Edits to an antibody Fv directed at a GIY-YIG domain-containing protein

Target sequence: MFQELEKYKSSNYFTFTKDESLEEKCNAPEGASGVYLVYSVENSTKELVMVGSSGTIQNNGDLKTKNGGLYDKIVNGQQFVKSARKYTWPTQMEKENIDALEVVWYETFNTESKGIPTSVEGYVLQEFFAENNRLPRWNVAF

Starting Fv: VH: EVQLVESGGGLIQPGGSLRLSCAASGFTVGNYDMSWVRQAPGKGLEWVSVIDVRGNTDYADSVKGRFTISRDNSKNTLYLQMSSLRAEDTAVYYCARIRATALAYWGQGTMVTVSS VL: DIQMTQSPFTLSASVGDRVTITCRASQSIENLLNWYQQKPGKAPKLLIYAADLLQSGVPSRFSGSESGTDFTLTISSLQPEDFATYYCQQFFATPWTFGQGTKVEIK

The site comprised target helix residues, including Glu23, Lys86, Tyr87 and Thr91, and the loops bearing Asp19, Glu30 and Lys82. All structures and binding outcomes were computed rather than measured. Numbering is sequential along each chain. Antibody residues are marked heavy or light, and the starting Fv was the first lead.

The first mutant carried light L53A, at a CDR-L2 leucine that lay against target Thr91, Glu94 and Lys95. It produced much weaker predicted binding, and no reliable complex emerged. Alanine was probably too short to cover this helical surface.

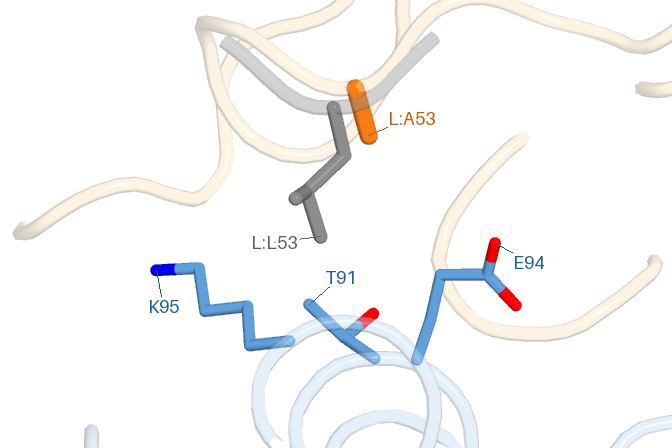
Light L53A beside target Thr91, Glu94 and Lys95, with the old side chain gray, the new one orange and target residues blue. Here and below, any dashes link polar atoms that lie close in one sampled model; the text follows the consensus of the predictions, so the two can differ.

Light L32M replaced a CDR-L1 leucine resting on target Val81. This mutant's predicted binding was far weaker than the current lead's, and its placement was uncertain. Flexible methionine may have fitted less snugly than branched leucine.

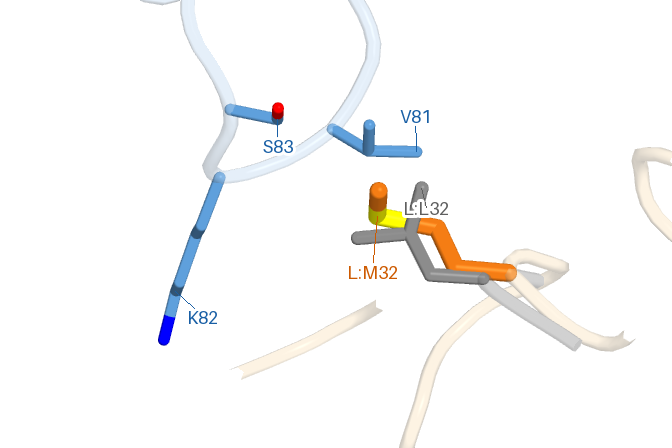
Light L32M beside target Val81, Lys82 and Ser83.

Heavy D33A was paired with light L53F. The CDR-H1 aspartate formed a salt bridge with target Lys86 and hydrogen-bonded to Tyr87, while sitting near the like-charged Glu23; the leucine touched target Thr91, Glu94 and Lys95. Modelled engagement was greatly reduced, leaving no trustworthy structure. Lost polar contacts, the bulkier ring or both could have been responsible.

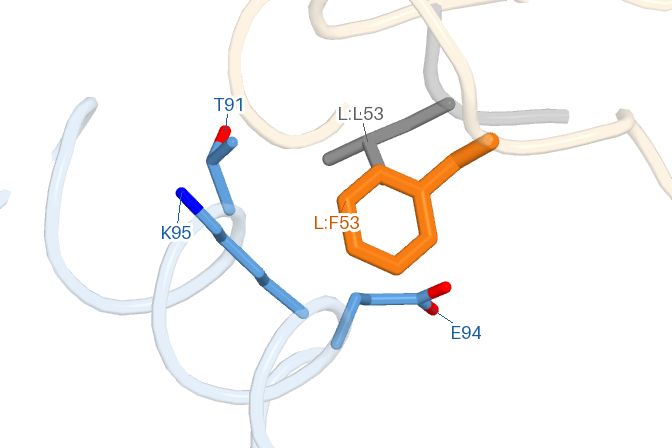
Light L53F beside target Thr91, Glu94 and Lys95.

Heavy Y32G removed a CDR-H1 ring that leaned on target Ser21. The result was a loss in predicted affinity. Glycine only grazed Ser21, and light Leu53 lost touch with target Glu94. The ring presumably supplied packing and steadied its loop.

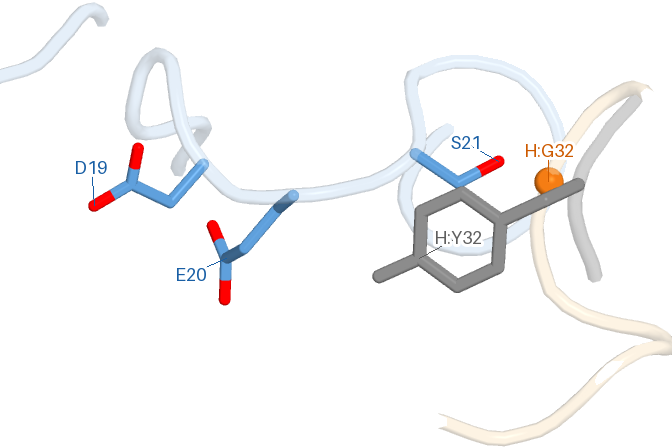
Heavy Y32G beside target Asp19, Glu20 and Ser21.

Heavy R99Q altered a CDR-H3 arginine that paired with target Asp19 and hydrogen-bonded to the Lys18 backbone. The edit seemed to do little to predicted binding, and the current lead stayed. Glutamine kept the hydrogen bond and lay against Asp19, suggesting that the charge was dispensable.

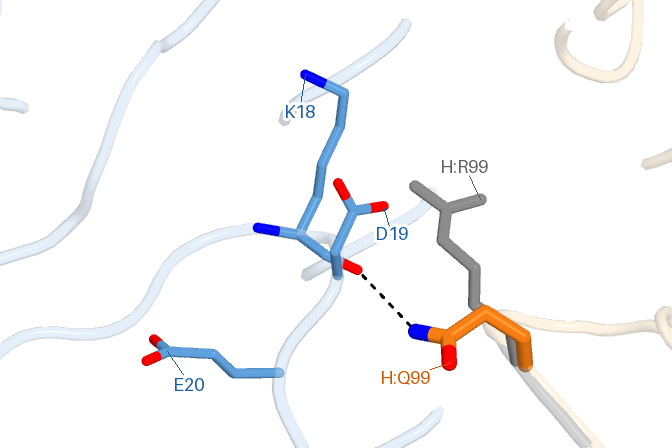
Heavy R99Q beside target Lys18, Asp19 and Glu20.

Heavy D52E lengthened a CDR-H2 aspartate that scarcely reached target Glu23 and Lys86. It gave tighter predicted binding and became the current lead. Glutamate formed a salt bridge with Lys86, probably thanks to its extra methylene. Heavy Arg54 also gained a hydrogen bond to target Tyr71, while heavy Val53 lost its backbone hydrogen bond to target Glu23.

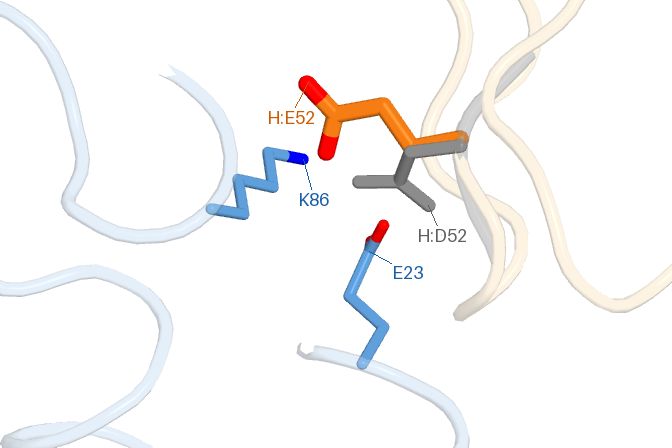
Heavy D52E beside target Glu23 and Lys86.

Heavy T101S trimmed a CDR-H3 threonine that pressed on target Tyr87. The mutant was predicted to bind more weakly than the current lead. Serine merely brushed Tyr87 and Thr91, so threonine's methyl group had probably provided the packing.

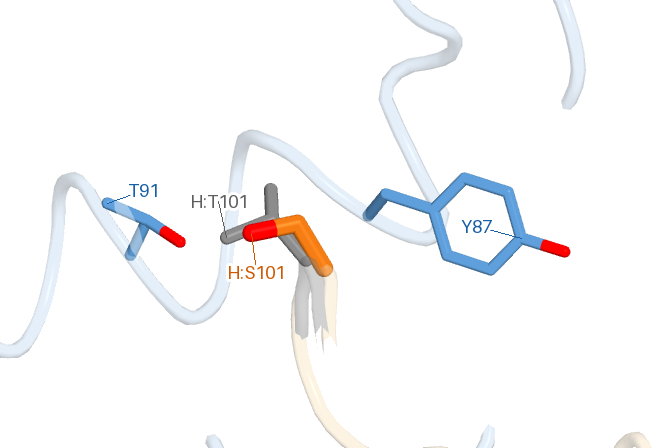
Heavy T101S beside target Tyr87 and Thr91.

Heavy R97N was combined with light L32I. The arginine had hardly touched target Asp19, while the leucine now met both target Val81 and Ser83. Modelled engagement was reduced. Asparagine made no lasting contact, and isoleucine kept only Val81. Heavy Arg99 lost its bonds to target Lys18 and Asp19, and light Tyr49 left target Thr91. CDR-H3 may have shifted, but the two edits' effects could not be separated.

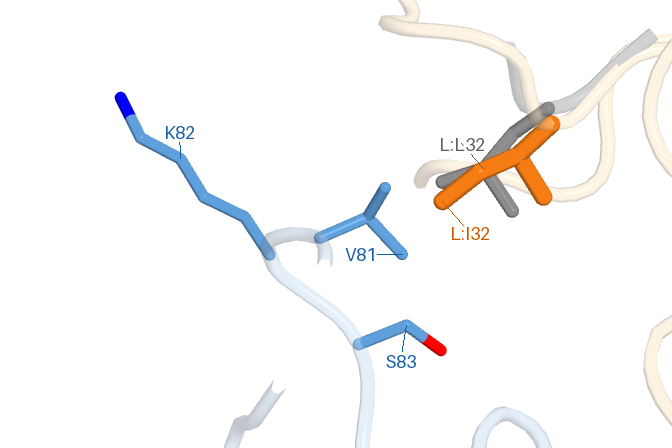
Light L32I beside target Val81, Lys82 and Ser83.

Light L32F put a ring in place of the same leucine, against target Val81 and Ser83. A large loss in predicted affinity followed, with no dependable binding mode. Together with the methionine result, this suggested that leucine's shape mattered more than hydrophobicity alone.

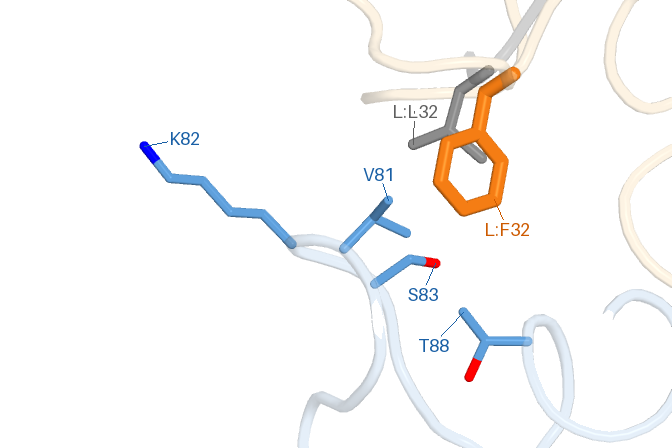
Light L32F beside target Val81, Lys82, Ser83 and Thr88.

Heavy R54I and heavy R99G removed two arginines. The first paired with target Glu30 and hydrogen-bonded to Tyr71; the second bound target Asp19 and the Lys18 backbone. The pair seemed to hurt predicted binding badly, and the complex could not be modelled with confidence. Losing both links to acidic residues was a plausible cause, though glycine might also have loosened CDR-H3.

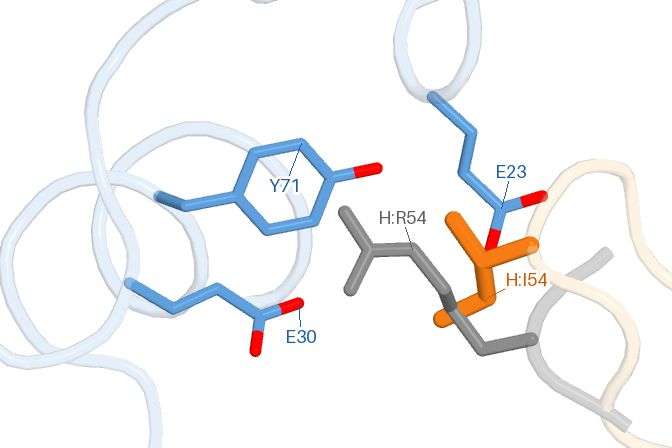
Heavy R54I beside target Glu23, Glu30 and Tyr71.

Heavy D33T replaced the aspartate that bound target Lys86 and Tyr87 close to Glu23. It produced tighter predicted binding and became the current lead. Threonine gave up the salt bridge but kept the hydrogen bond and packing with Tyr87. Heavy Asn31 and Glu52 gained hydrogen bonds to target Glu24 and Tyr87, respectively. With heavy Glu52 already serving the lysine, a neutral residue probably relieved repulsion from Glu23 at little cost.

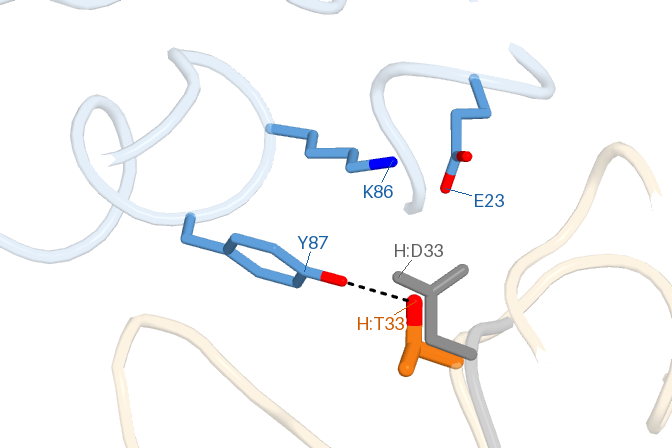
Heavy D33T beside target Glu23, Lys86 and Tyr87.

Heavy A100F enlarged a CDR-H3 alanine that only skimmed target Tyr87, Pro90 and Thr91. Predicted binding was on par with the current lead, which was retained. The ring settled on Pro90, Thr91 and Glu94, and light Leu32 gained contact with target Ser83. However, heavy Asn31 and Arg99 lost hydrogen bonds to target Glu24 and Lys18, and light Leu53 left target Glu94. Gains and losses may have cancelled.

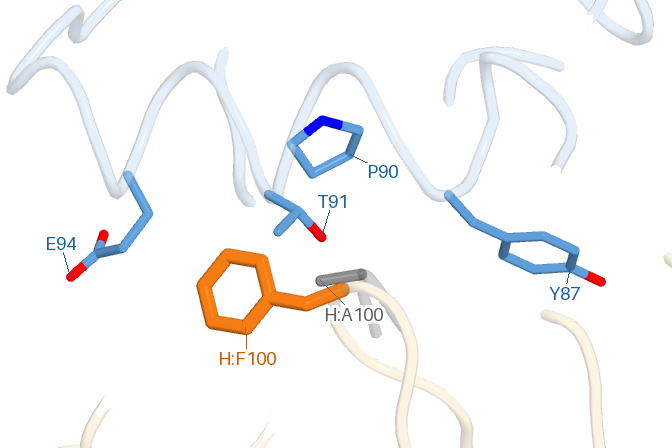
Heavy A100F beside target Tyr87, Pro90, Thr91 and Glu94.

Heavy V53A shortened a CDR-H2 valine lying against target Glu23. Modelled engagement improved, making this mutant the current lead. Alanine still rested on Glu23, so the contacts did not explain the gain.

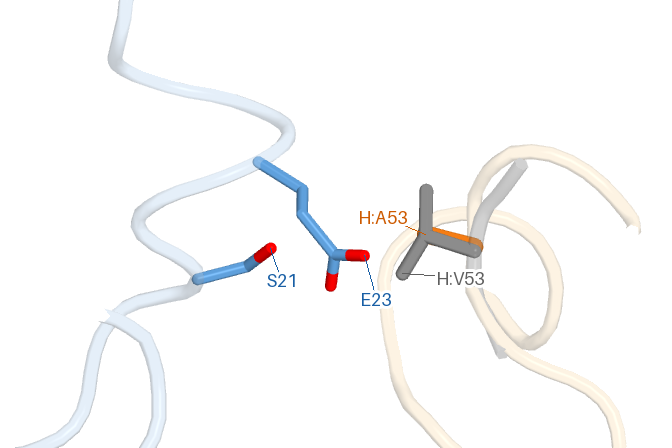
Heavy V53A beside target Ser21 and Glu23.

Heavy A100F was next combined with light A93G. The heavy alanine grazed target Tyr87, Pro90 and Thr91, and the light one, in CDR-L3, had no persistent target contact. Predicted affinity rose, and both edits entered the current lead. Phenylalanine again covered Pro90, Thr91 and Glu94, while glycine stayed clear of the target. Because A100F alone had been neutral before heavy V53A was adopted, and A93G was never tried alone, neither could be given the credit.

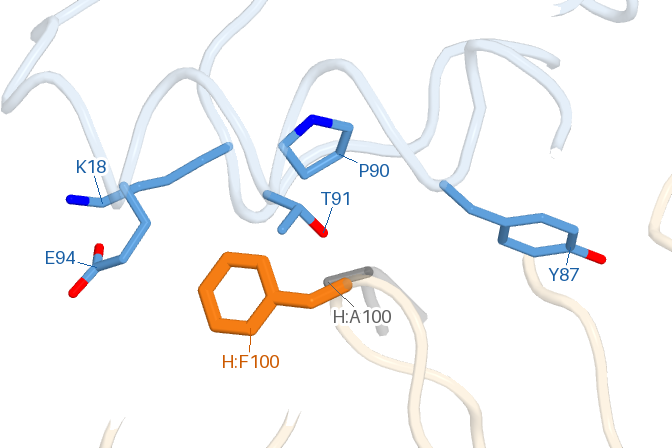
Heavy A100F beside target Lys18, Tyr87, Pro90, Thr91 and Glu94.

Heavy A53K and heavy R54V changed the alanine on target Glu23 and the arginine bound to target Glu30 and Tyr71. Together they seemed to hurt predicted binding severely. Lysine made a backbone hydrogen bond to Glu23 and lay along Glu23 and Glu24 without a salt bridge, while valine only brushed Glu23. Losing the arginine's contacts was a likely cause, although the lysine may have contributed.

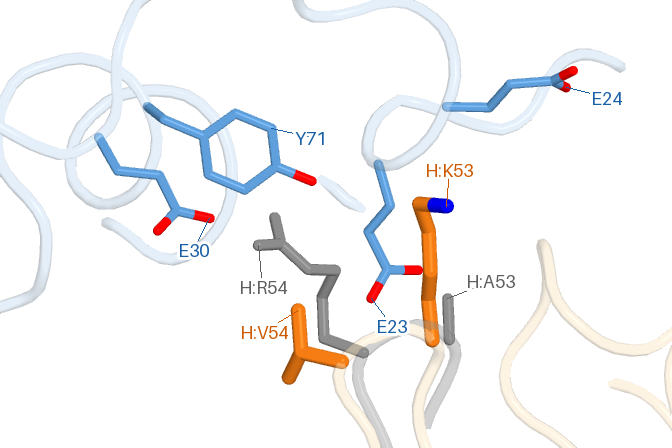
Heavy A53K and R54V beside target Glu23, Glu24, Glu30 and Tyr71.

Light F91Q replaced a CDR-L3 ring that rested on target Tyr87. It gave weaker predicted binding. Glutamine held no stable contact, suggesting that a polar side chain could not replace the aromatic packing.

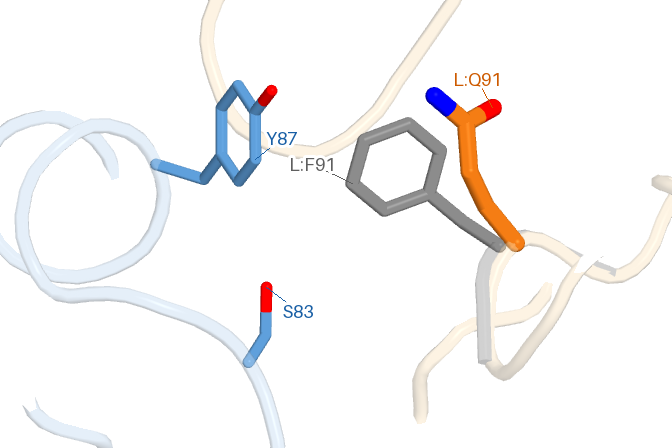
Light F91Q beside target Ser83 and Tyr87.

Light L32F was tried again on the current lead, where the leucine still touched target Val81 and Ser83. Predicted binding was far weaker than the lead's, again without a reliable complex. The intervening edits had apparently made no room for a ring.

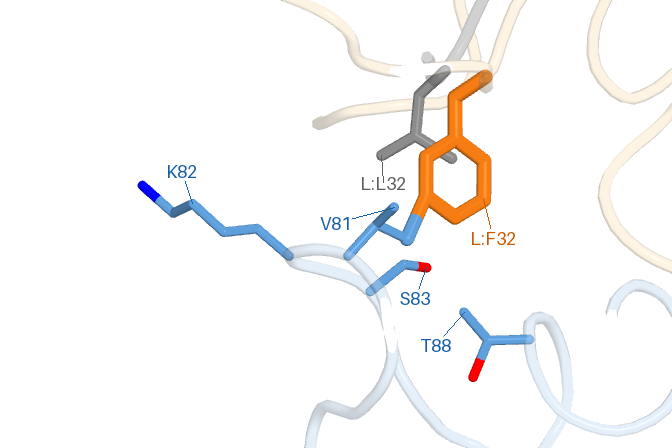
Light L32F beside target Val81, Lys82, Ser83 and Thr88.

The best design carried heavy D33T, D52E, V53A and A100F with light A93G. It was predicted to bind far better than the starting Fv, through a confidently modelled interface.

Final Fv: VH: EVQLVESGGGLIQPGGSLRLSCAASGFTVGNYTMSWVRQAPGKGLEWVSVIEARGNTDYADSVKGRFTISRDNSKNTLYLQMSSLRAEDTAVYYCARIRFTALAYWGQGTMVTVSS VL: DIQMTQSPFTLSASVGDRVTITCRASQSIENLLNWYQQKPGKAPKLLIYAADLLQSGVPSRFSGSESGTDFTLTISSLQPEDFATYYCQQFFGTPWTFGQGTKVEIK

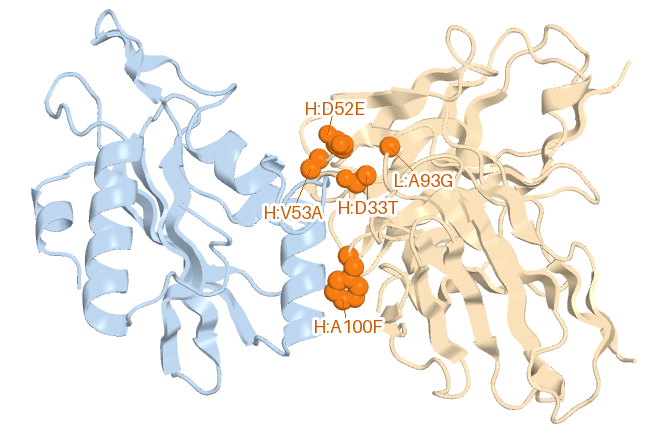
The final complex, with the target pale blue, the antibody pale orange and side chains differing from the start as orange spheres.

Overall, the predictions favored close packing around target Tyr87, with an aromatic ring at light 91, threonine's methyl at heavy 101 and a neutral hydrogen-bonding threonine at heavy 33. They favored a glutamate at heavy 52 long enough to reach target Lys86, a small residue at heavy 53 beside target Glu23, and tyrosine at heavy 32 against target Ser21. Arginine at heavy 54, engaging target Glu30 and Tyr71, appeared important, although it was only replaced in double mutants. Heavy 99 tolerated glutamine, and phenylalanine at heavy 100, accompanied by light Gly93, suited the target helix from Pro90 to Glu94.

The predictions argued against an acid at heavy 33 once heavy Glu52 was present, against methionine or phenylalanine replacing light Leu32 at target Val81, and against trimming heavy Tyr32 or Thr101. Shortening light Leu53 was also disfavored in the starting Fv, though it was not among the final design's main contacts.